Client: The target is a DinB superfamily protein from Bacteroidota: MHGQEFNKLFQRDLDKLMTEMESYPNYESLWVKVEGINNSAGNLIMHLCGNLQHFIGAQMAKSGYVRERDFEFAGKLSFDELKNEINTTKKVLDGYFTQMNSSSLDDKFPIDHFGHPVTNRFFLMHLQGHLNYHLGQINYHRRILS

The starting design is a 75-residue minibinder: SRLARIARRLQPVAKRLAKQILERGESDPESQRLLREFLAIKREAGPNVGAVQAQMDLSKFTDSEESLVFILMNQ

Computed backbone of the complex, before any changes:
């Protein structure tokens, strides 16, 4: 198991996120809250990008990214800004996974995010699951609105 | 709707539980009490736990709380 396998999965799923966003009926539908899903797709996209840039970018790769979590849920970005966020997230993750030492996967993640120690490998698996979970929510949000 | 009512009841318990685990650990007696309460409400969702989870307001959680709630909802 190596960083390239994580990268392939993250790049695949961020490409799916881009495709989902581009498949919405119109820009305004990205920001609608529908019955049964408490967050708009636009805010979920912002959340996913901020989440990955923070944990992989800032914390693992030391990118200097500063997260604005409140803005991820309360803010709104233009369509081009959302595309730029996804593409930036892809670039940050690709840069990290191509330069990382695969032995670091078994090192302890720098903070006790879950209230106990976990490995970088566990945290990356968690982040992959989190991305796919919200991809599923976004897909159904789009299908309800289409 | 029934699932919306379950979510509204579960959300504050989930937040208190996550915060308690982060501050005192999962083994703490109060953490265990909150966990039992959380699980009882989650059980009411039955096969629809994913629908209850989708109705939670993520803006009400810190990063760590959200991550713990994500794990707890999927156990």
């Amino acid at each position: 198991m190596h960083g390239q396998e994580f990268n392939k999965l993250f790049q695949r799923d961020l490409d799916k996120l881009m495709t989902e966003m581009e498949s919405y009926p119109n820009y305004e539908s990205l920001w609608v809250k529908v019955e049964g899903i408490n967050n708009s797709a636009g805010n979920l996209i912002m959340h996913l990008c901020g989440n990955l840039q923070h944990f992989i970018g800032a914390q693992m790769a030391k990118s200097g990214y500063v997260r604005e979590r409140d803005f991820e849920f309360a803010g709104k970005l233009s369509f081009d800004e959302l595309k730029n966020e996804i593409n930036t997230t892809k670039k940050v993750l690709d840069g990290y996974f191509t330069q990382m030492n695969s032995s670091s996967l078994d090192d302890k993640f720098p903070i006790d995010h879950f209230g106990h120690p976990v490995t970088n490998r566990f945290f990356l698996m968690h982040l992959q699951g989190h991305l796919n979970y919200h991809l599923g929510q976004i897909n159904y949000h789009r299908r309800i609105l289409s | 709707s029934r699932l919306a009512r379950i979510a509204r009841r579960l959300q504050p318990v989930a937040k208190r539980l996550a915060k308690q685990i982060l501050e005192r650990g999962e083994s703490d007696p109060e953490s265990q009490r909150l966990l039992r309460e959380f699980l009882a409400i989650k059980r009411e969702a039955g096969p629809n736990v994913g629908a209850v989870q989708a109705q939670m307001d993520l803006s009400k959680f810190t990063d760590s709380e959200e991550s713990l709630v994500f794990i707890l909802m999927n156990q």

How does it sit on the target?

Consultant: Every structure and binding outcome here is predicted, and none is measured. The binder's third helix and following loop run past target Gly36, Asn38, Phe73 and Tyr133. In its fourth helix, Asp63 forms salt bridges with target Arg67 and Arg69, Glu66 engages target His47, Arg69 and His130, and Ser64 and Ser67 hydrogen-bond to target His113. Binder Leu22, Leu68 and Ile71 gather around target Phe114.

Client: Does Phe70→Tyr make the binder stick better to the target?

Consultant: No, predicted binding stays roughly where it was. This fourth-helix ring rests against target His126, His130 and Tyr133. Tyrosine gains a hydrogen bond to the backbone of target Gly129 but loses the His130 contact, apparently an even trade. The starting design remains the parent, the best design so far, on which the next replacement is made.

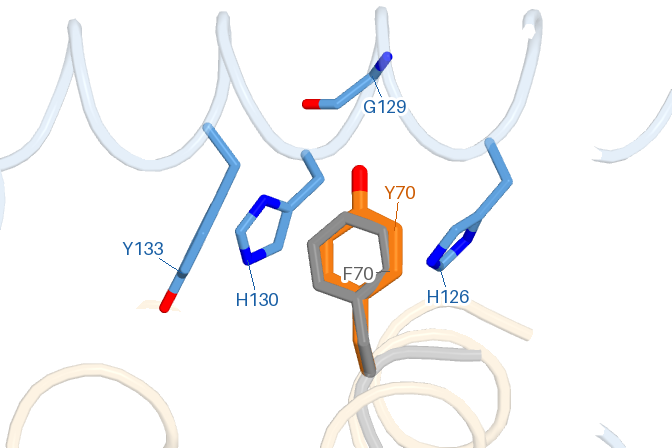
Phe70→Tyr, with the old side chain gray, the new one orange, and target His126, Gly129, His130 and Tyr133 blue. Here and below, any dashes link polar atoms that lie close in one sampled model; the text follows the consensus of the predictions, so the two can differ.

Client: Leu22→Val: good idea or bad idea for binding?

Consultant: Neither, really. Modelled binding holds steady. Leucine reaches from the first helix to target Phe114, while the shorter valine only grazes target His113 and Gly115. That particular Phe114 contact therefore seems dispensable. The parent keeps leucine.

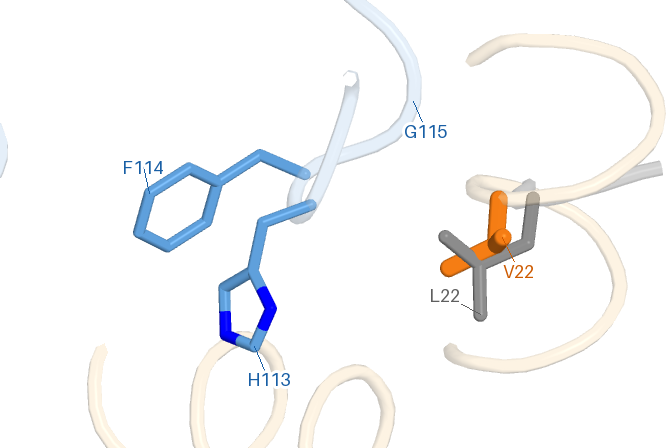
Leu22→Val beside target His113, Phe114 and Gly115.

Client: Could Ala54→Trp weaken the interaction with the target?

Consultant: Unlikely; it is predicted to strengthen it. Alanine, in the third helix, offers only a backbone hydrogen bond to target Asn38. Tryptophan keeps that bond, lies against target Ile37, Tyr133, Gly136, Gln137 and Tyr140, and hydrogen-bonds to Tyr133. Its broad ring probably buries surface that a methyl group cannot reach. This design becomes the parent.

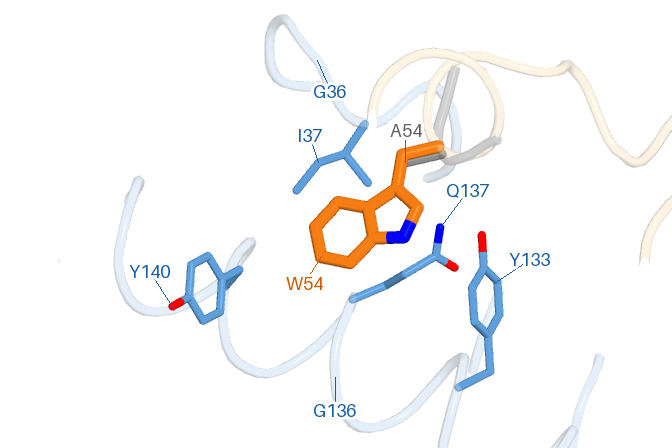
Ala54→Trp with target Ile37, Tyr133, Gly136, Gln137 and Tyr140.

Client: How is the thermodynamic favourability of binding affected by Ser67→Trp?

Consultant: It goes down in the prediction. In the parent, this fourth-helix serine hydrogen-bonds to target His113 and His126. Tryptophan touches more of the target, including Asn51, Phe55 and Leu127, but forms neither bond. Binder Leu22 also loses target Phe114, and binder Trp54 loses target Tyr133, suggesting that the bulk disturbs the wider fit. Serine stays.

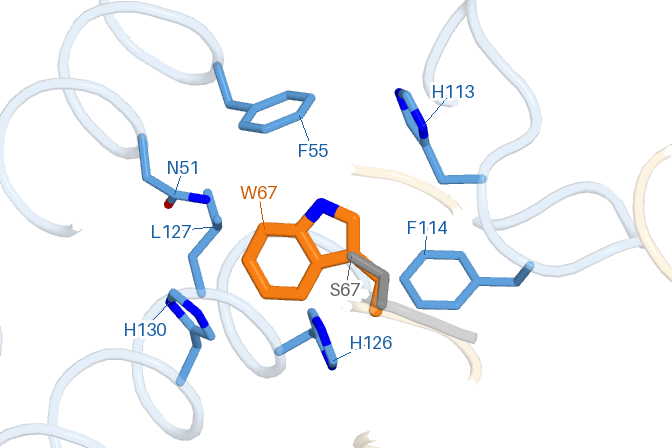
Ser67→Trp among target Asn51, Phe55, His113, Phe114, His126, Leu127 and His130.

Client: Does Gln55→Leu give the binder a better grip?

Consultant: No, it makes predicted binding far worse. Glutamine, in the third helix, sits against target Gly36; with leucine, the binder cannot be placed reliably. A polar side chain may suit this target loop better, though the contacts do not explain so large a drop. The parent is unchanged.

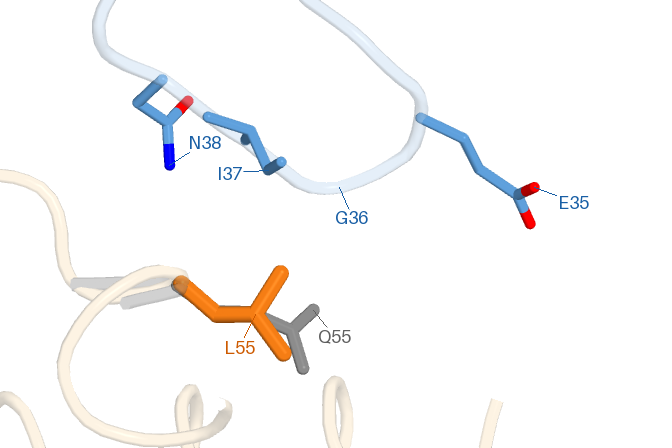
Gln55→Leu near target Glu35, Gly36, Ile37 and Asn38.

Client: Is Leu22→Ala a good or bad idea?

Consultant: Bad idea; computed binding drops sharply. Leucine's contact with target Phe114 gives way to a complex with no dependable arrangement. Since valine was tolerated without that contact, the position may need enough hydrophobic bulk to support the binder's own helices. Leucine is retained.

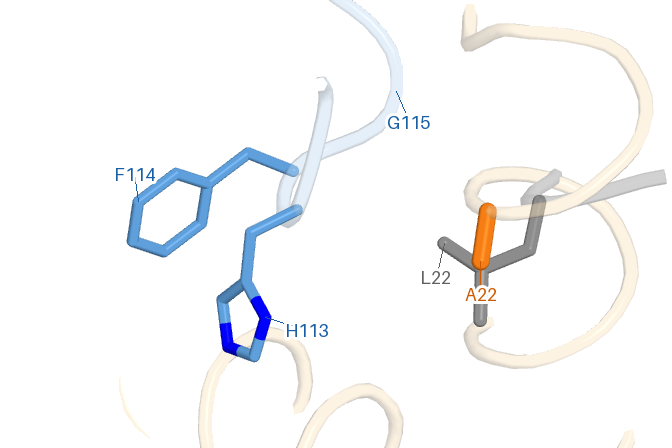
Leu22→Ala beside target His113, Phe114 and Gly115.

Client: Could Asp63→Gln weaken the interaction?

Consultant: Yes, it is expected to weaken it greatly. Aspartate, early in the fourth helix, touches target Phe55 and pairs with target Arg67 and Arg69. Glutamine yields no trustworthy binding geometry, plausibly because a neutral amide cannot balance those positive charges. The parent keeps aspartate.

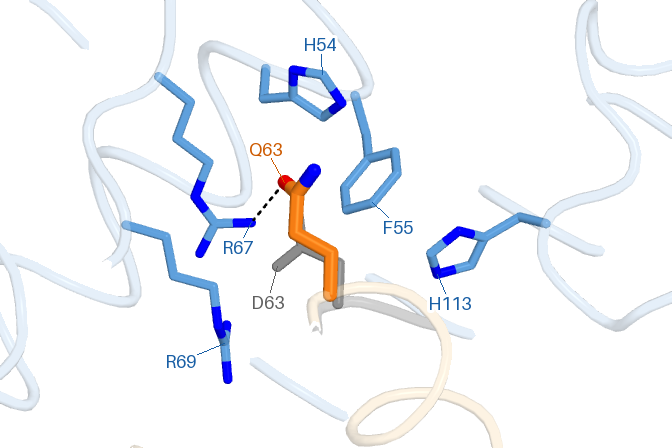
Asp63→Gln with target His54, Phe55, Arg67, Arg69 and His113.

Client: What does Ser67→His do to the favourability of binding?

Consultant: It is predicted to go down. Histidine keeps a hydrogen bond to target His126 and adds one to target Asn51, but gives up serine's contacts with target His113 and Phe114. Binder Ser64 also loses its bond to the His113 backbone. A ring here seems to loosen the hold on that target loop, so serine stays.

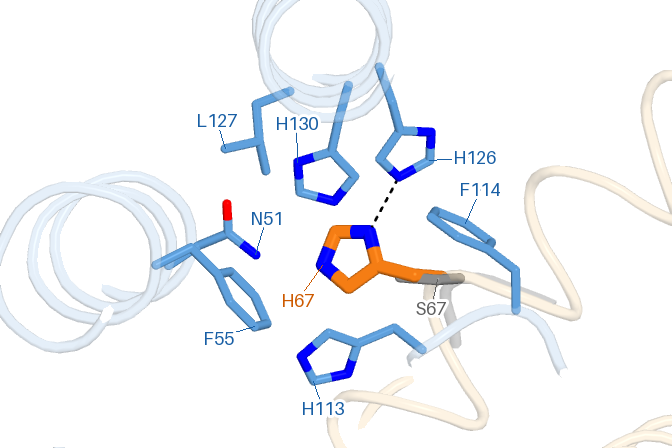
Ser67→His among target Asn51, Phe55, His113, Phe114, His126 and His130.

Client: Does Ser64→Tyr make the binder stick better?

Consultant: No, modelled binding is much worse. This fourth-helix serine hydrogen-bonds to both the backbone and side chain of target His113. Tyrosine instead meets target Phe55, Gln59, Phe109, Pro110 and Ile111, and the whole binder shifts, separating its Leu22 from target Phe114. The ring is probably too large for the original seat. The parent stands.

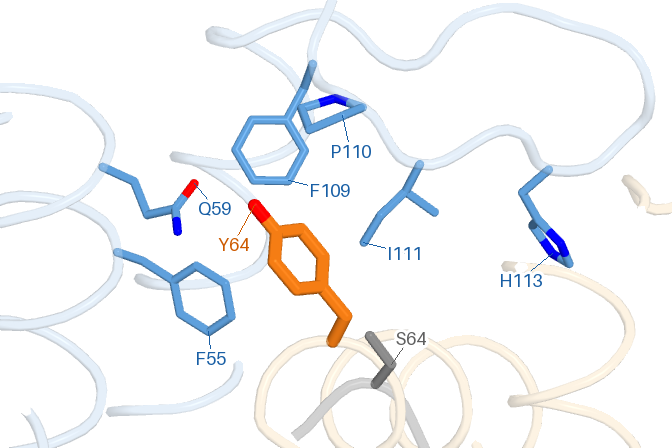
Ser64→Tyr with target Phe55, Gln59, Phe109, Pro110, Ile111 and His113.

Client: The next step is Met56→Phe: good idea or bad?

Consultant: Good idea, predicted affinity rises. Either residue, in the loop after the third helix, hydrogen-bonds through its backbone to target Asn39. The ring adds no target contact, but binder Leu58 gains a backbone bond to Asn39. The benefit may be indirect, through the shape of the loop. Phe56 joins Trp54 in the parent.

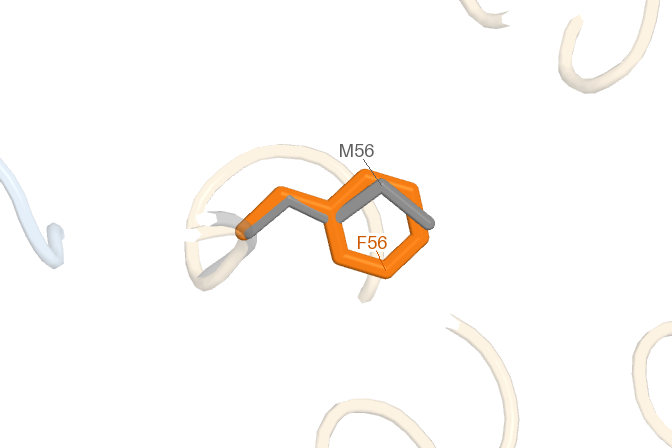
Met56→Phe, with no target residue close enough to be drawn.

Client: Could Asp63→Ser weaken binding?

Consultant: Yes, the prediction is weaker binding. Serine hydrogen-bonds to target Arg67, but the salt bridges to target Arg67 and Arg69 disappear, along with the contact with target Phe55. Both neutral replacements fare worse than aspartate, which points to a need for negative charge. Aspartate remains.

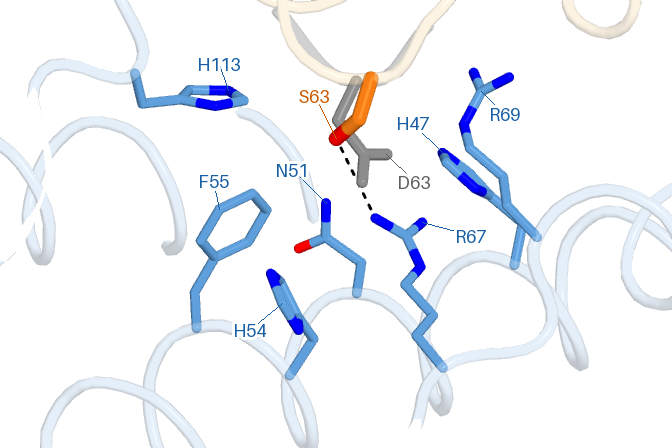
Asp63→Ser with nearby target residues including Phe55, Arg67 and Arg69.

Client: How is the favourability of binding affected by Trp54→Ala?

Consultant: It goes down, as computed. Returning to alanine preserves the backbone bond to target Asn38 but removes the ring's contacts with target Ile37 and the helix bearing Tyr133 and Tyr140. Tryptophan therefore appears to matter with binder Phe56 present too, and the parent keeps it.

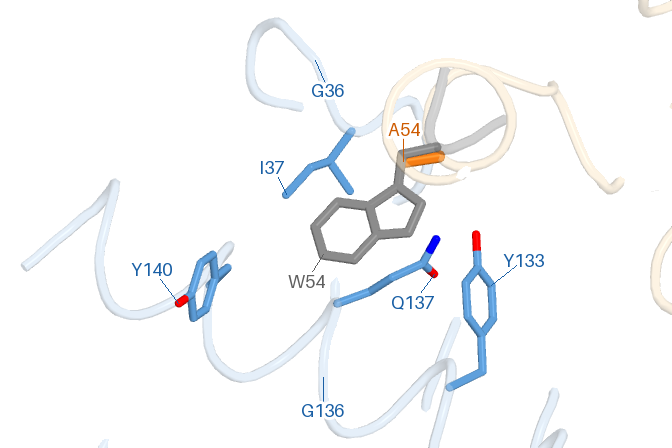
Trp54→Ala with target Ile37, Tyr133, Gly136, Gln137 and Tyr140.

Client: Does Trp54→Ser improve the binder's hold?

Consultant: No, it makes predicted binding far worse. Serine keeps the backbone bond to target Asn38, touches target Ile37 and hydrogen-bonds to target Gln137, but loses target Tyr133, Gly136 and Tyr140. A small polar group seems a poor substitute for a broad aromatic surface. The contacts do not show why the loss exceeds alanine's. Tryptophan stays.

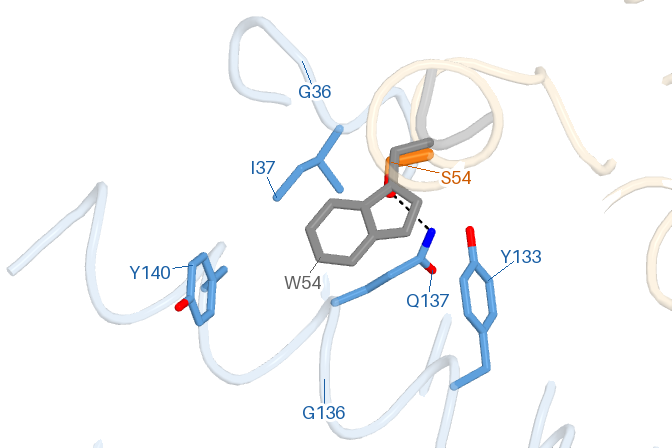
Trp54→Ser with target Ile37, Tyr133, Gly136, Gln137 and Tyr140.

Client: Ser64→Glu: good or bad for binding?

Consultant: Bad; expected binding drops steeply. Glutamate still touches target His113 but makes none of serine's hydrogen bonds to it, and binder Leu68 loses target Phe114. Together with the tyrosine result, this suggests the site needs a hydroxyl held close to the binder's backbone. The parent keeps serine.

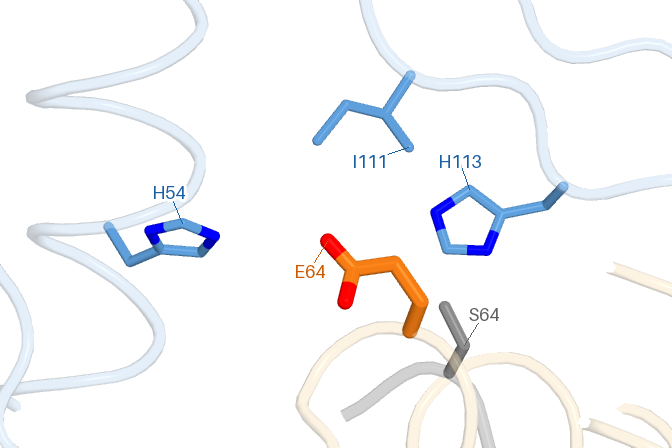
Ser64→Glu beside target His54, Ile111 and His113.

Client: Could Ser67→Asp weaken the interaction?

Consultant: Unlikely; the modelled interaction is stronger. Aspartate preserves the hydrogen bonds to target His113 and His126, and now nestles against His126 while giving up target Phe114. Unlike the rings tried here, a compact carboxylate apparently fits between the histidines, and its charge could help if either is protonated. Asp67 is carried into the parent.

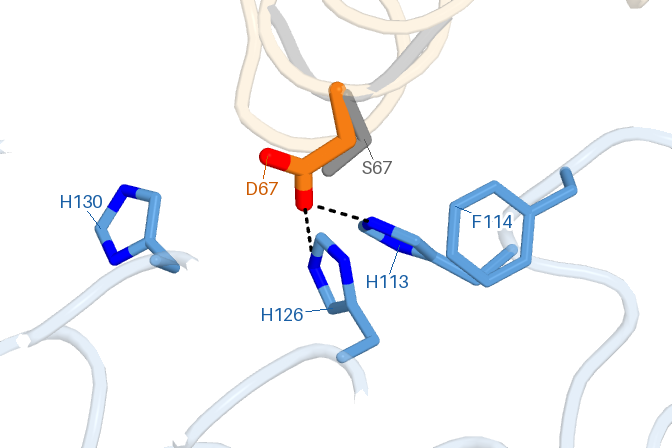
Ser67→Asp among target His113, Phe114, His126 and His130.

Client: How does Ile71→Met affect the favourability of binding?

Consultant: It is essentially unaffected in the prediction. Both side chains reach from the fourth helix to target Phe114, so either hydrophobic shape seems adequate. Binder Gln53 loses a hydrogen bond to target Tyr133, with little apparent cost. Isoleucine is retained.

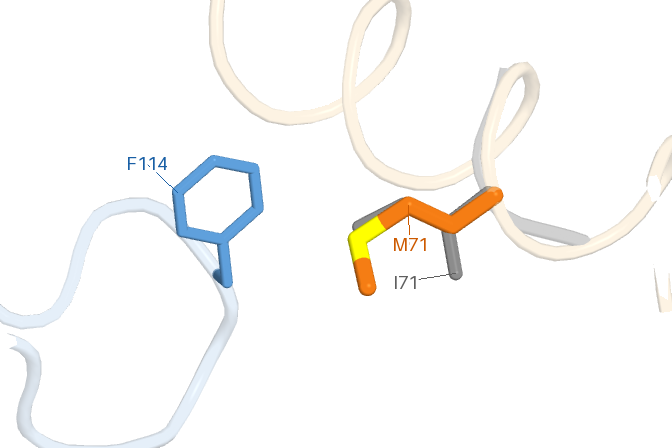
Ile71→Met beside target Phe114.

Client: Which design is best overall?

Consultant: The one carrying Ala54→Trp, Met56→Phe and Ser67→Asp: SRLARIARRLQPVAKRLAKQILERGESDPESQRLLREFLAIKREAGPNVGAVQWQFDLSKFTDSEEDLVFILMNQ

It is predicted to bind far better than the starting design, and its interface is modelled with confidence.

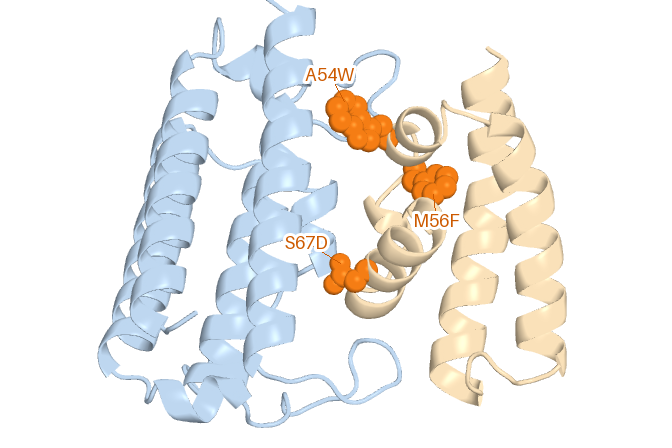
The whole final complex, with the target pale blue, the binder pale orange, and binder Trp54, Phe56 and Asp67 as orange spheres.

Client: So what does this target want from a binder?

Consultant: The predictions favour a large aromatic side chain, tryptophan, at binder position 54, covering target Ile37, Tyr133 and Tyr140. Along the fourth helix they favour short polar residues: Asp63 facing target Arg67 and Arg69, Ser64 bonded to target His113, and Asp67 bridging target His113 and His126. They also prefer binder Gln55 beside target Gly36, and Phe56 in the binder's loop. There is some latitude at binder positions 22 (leucine or valine), 70 (phenylalanine or tyrosine) and 71 (isoleucine or methionine).

In the binder, the predictions argue against shrinking Trp54, neutralising Asp63, or placing alanine at 22, leucine at 55, tyrosine or glutamate at 64, or a ring at 67. Added bulk appears to help where it covers new surface and leaves the existing hydrogen bonds intact.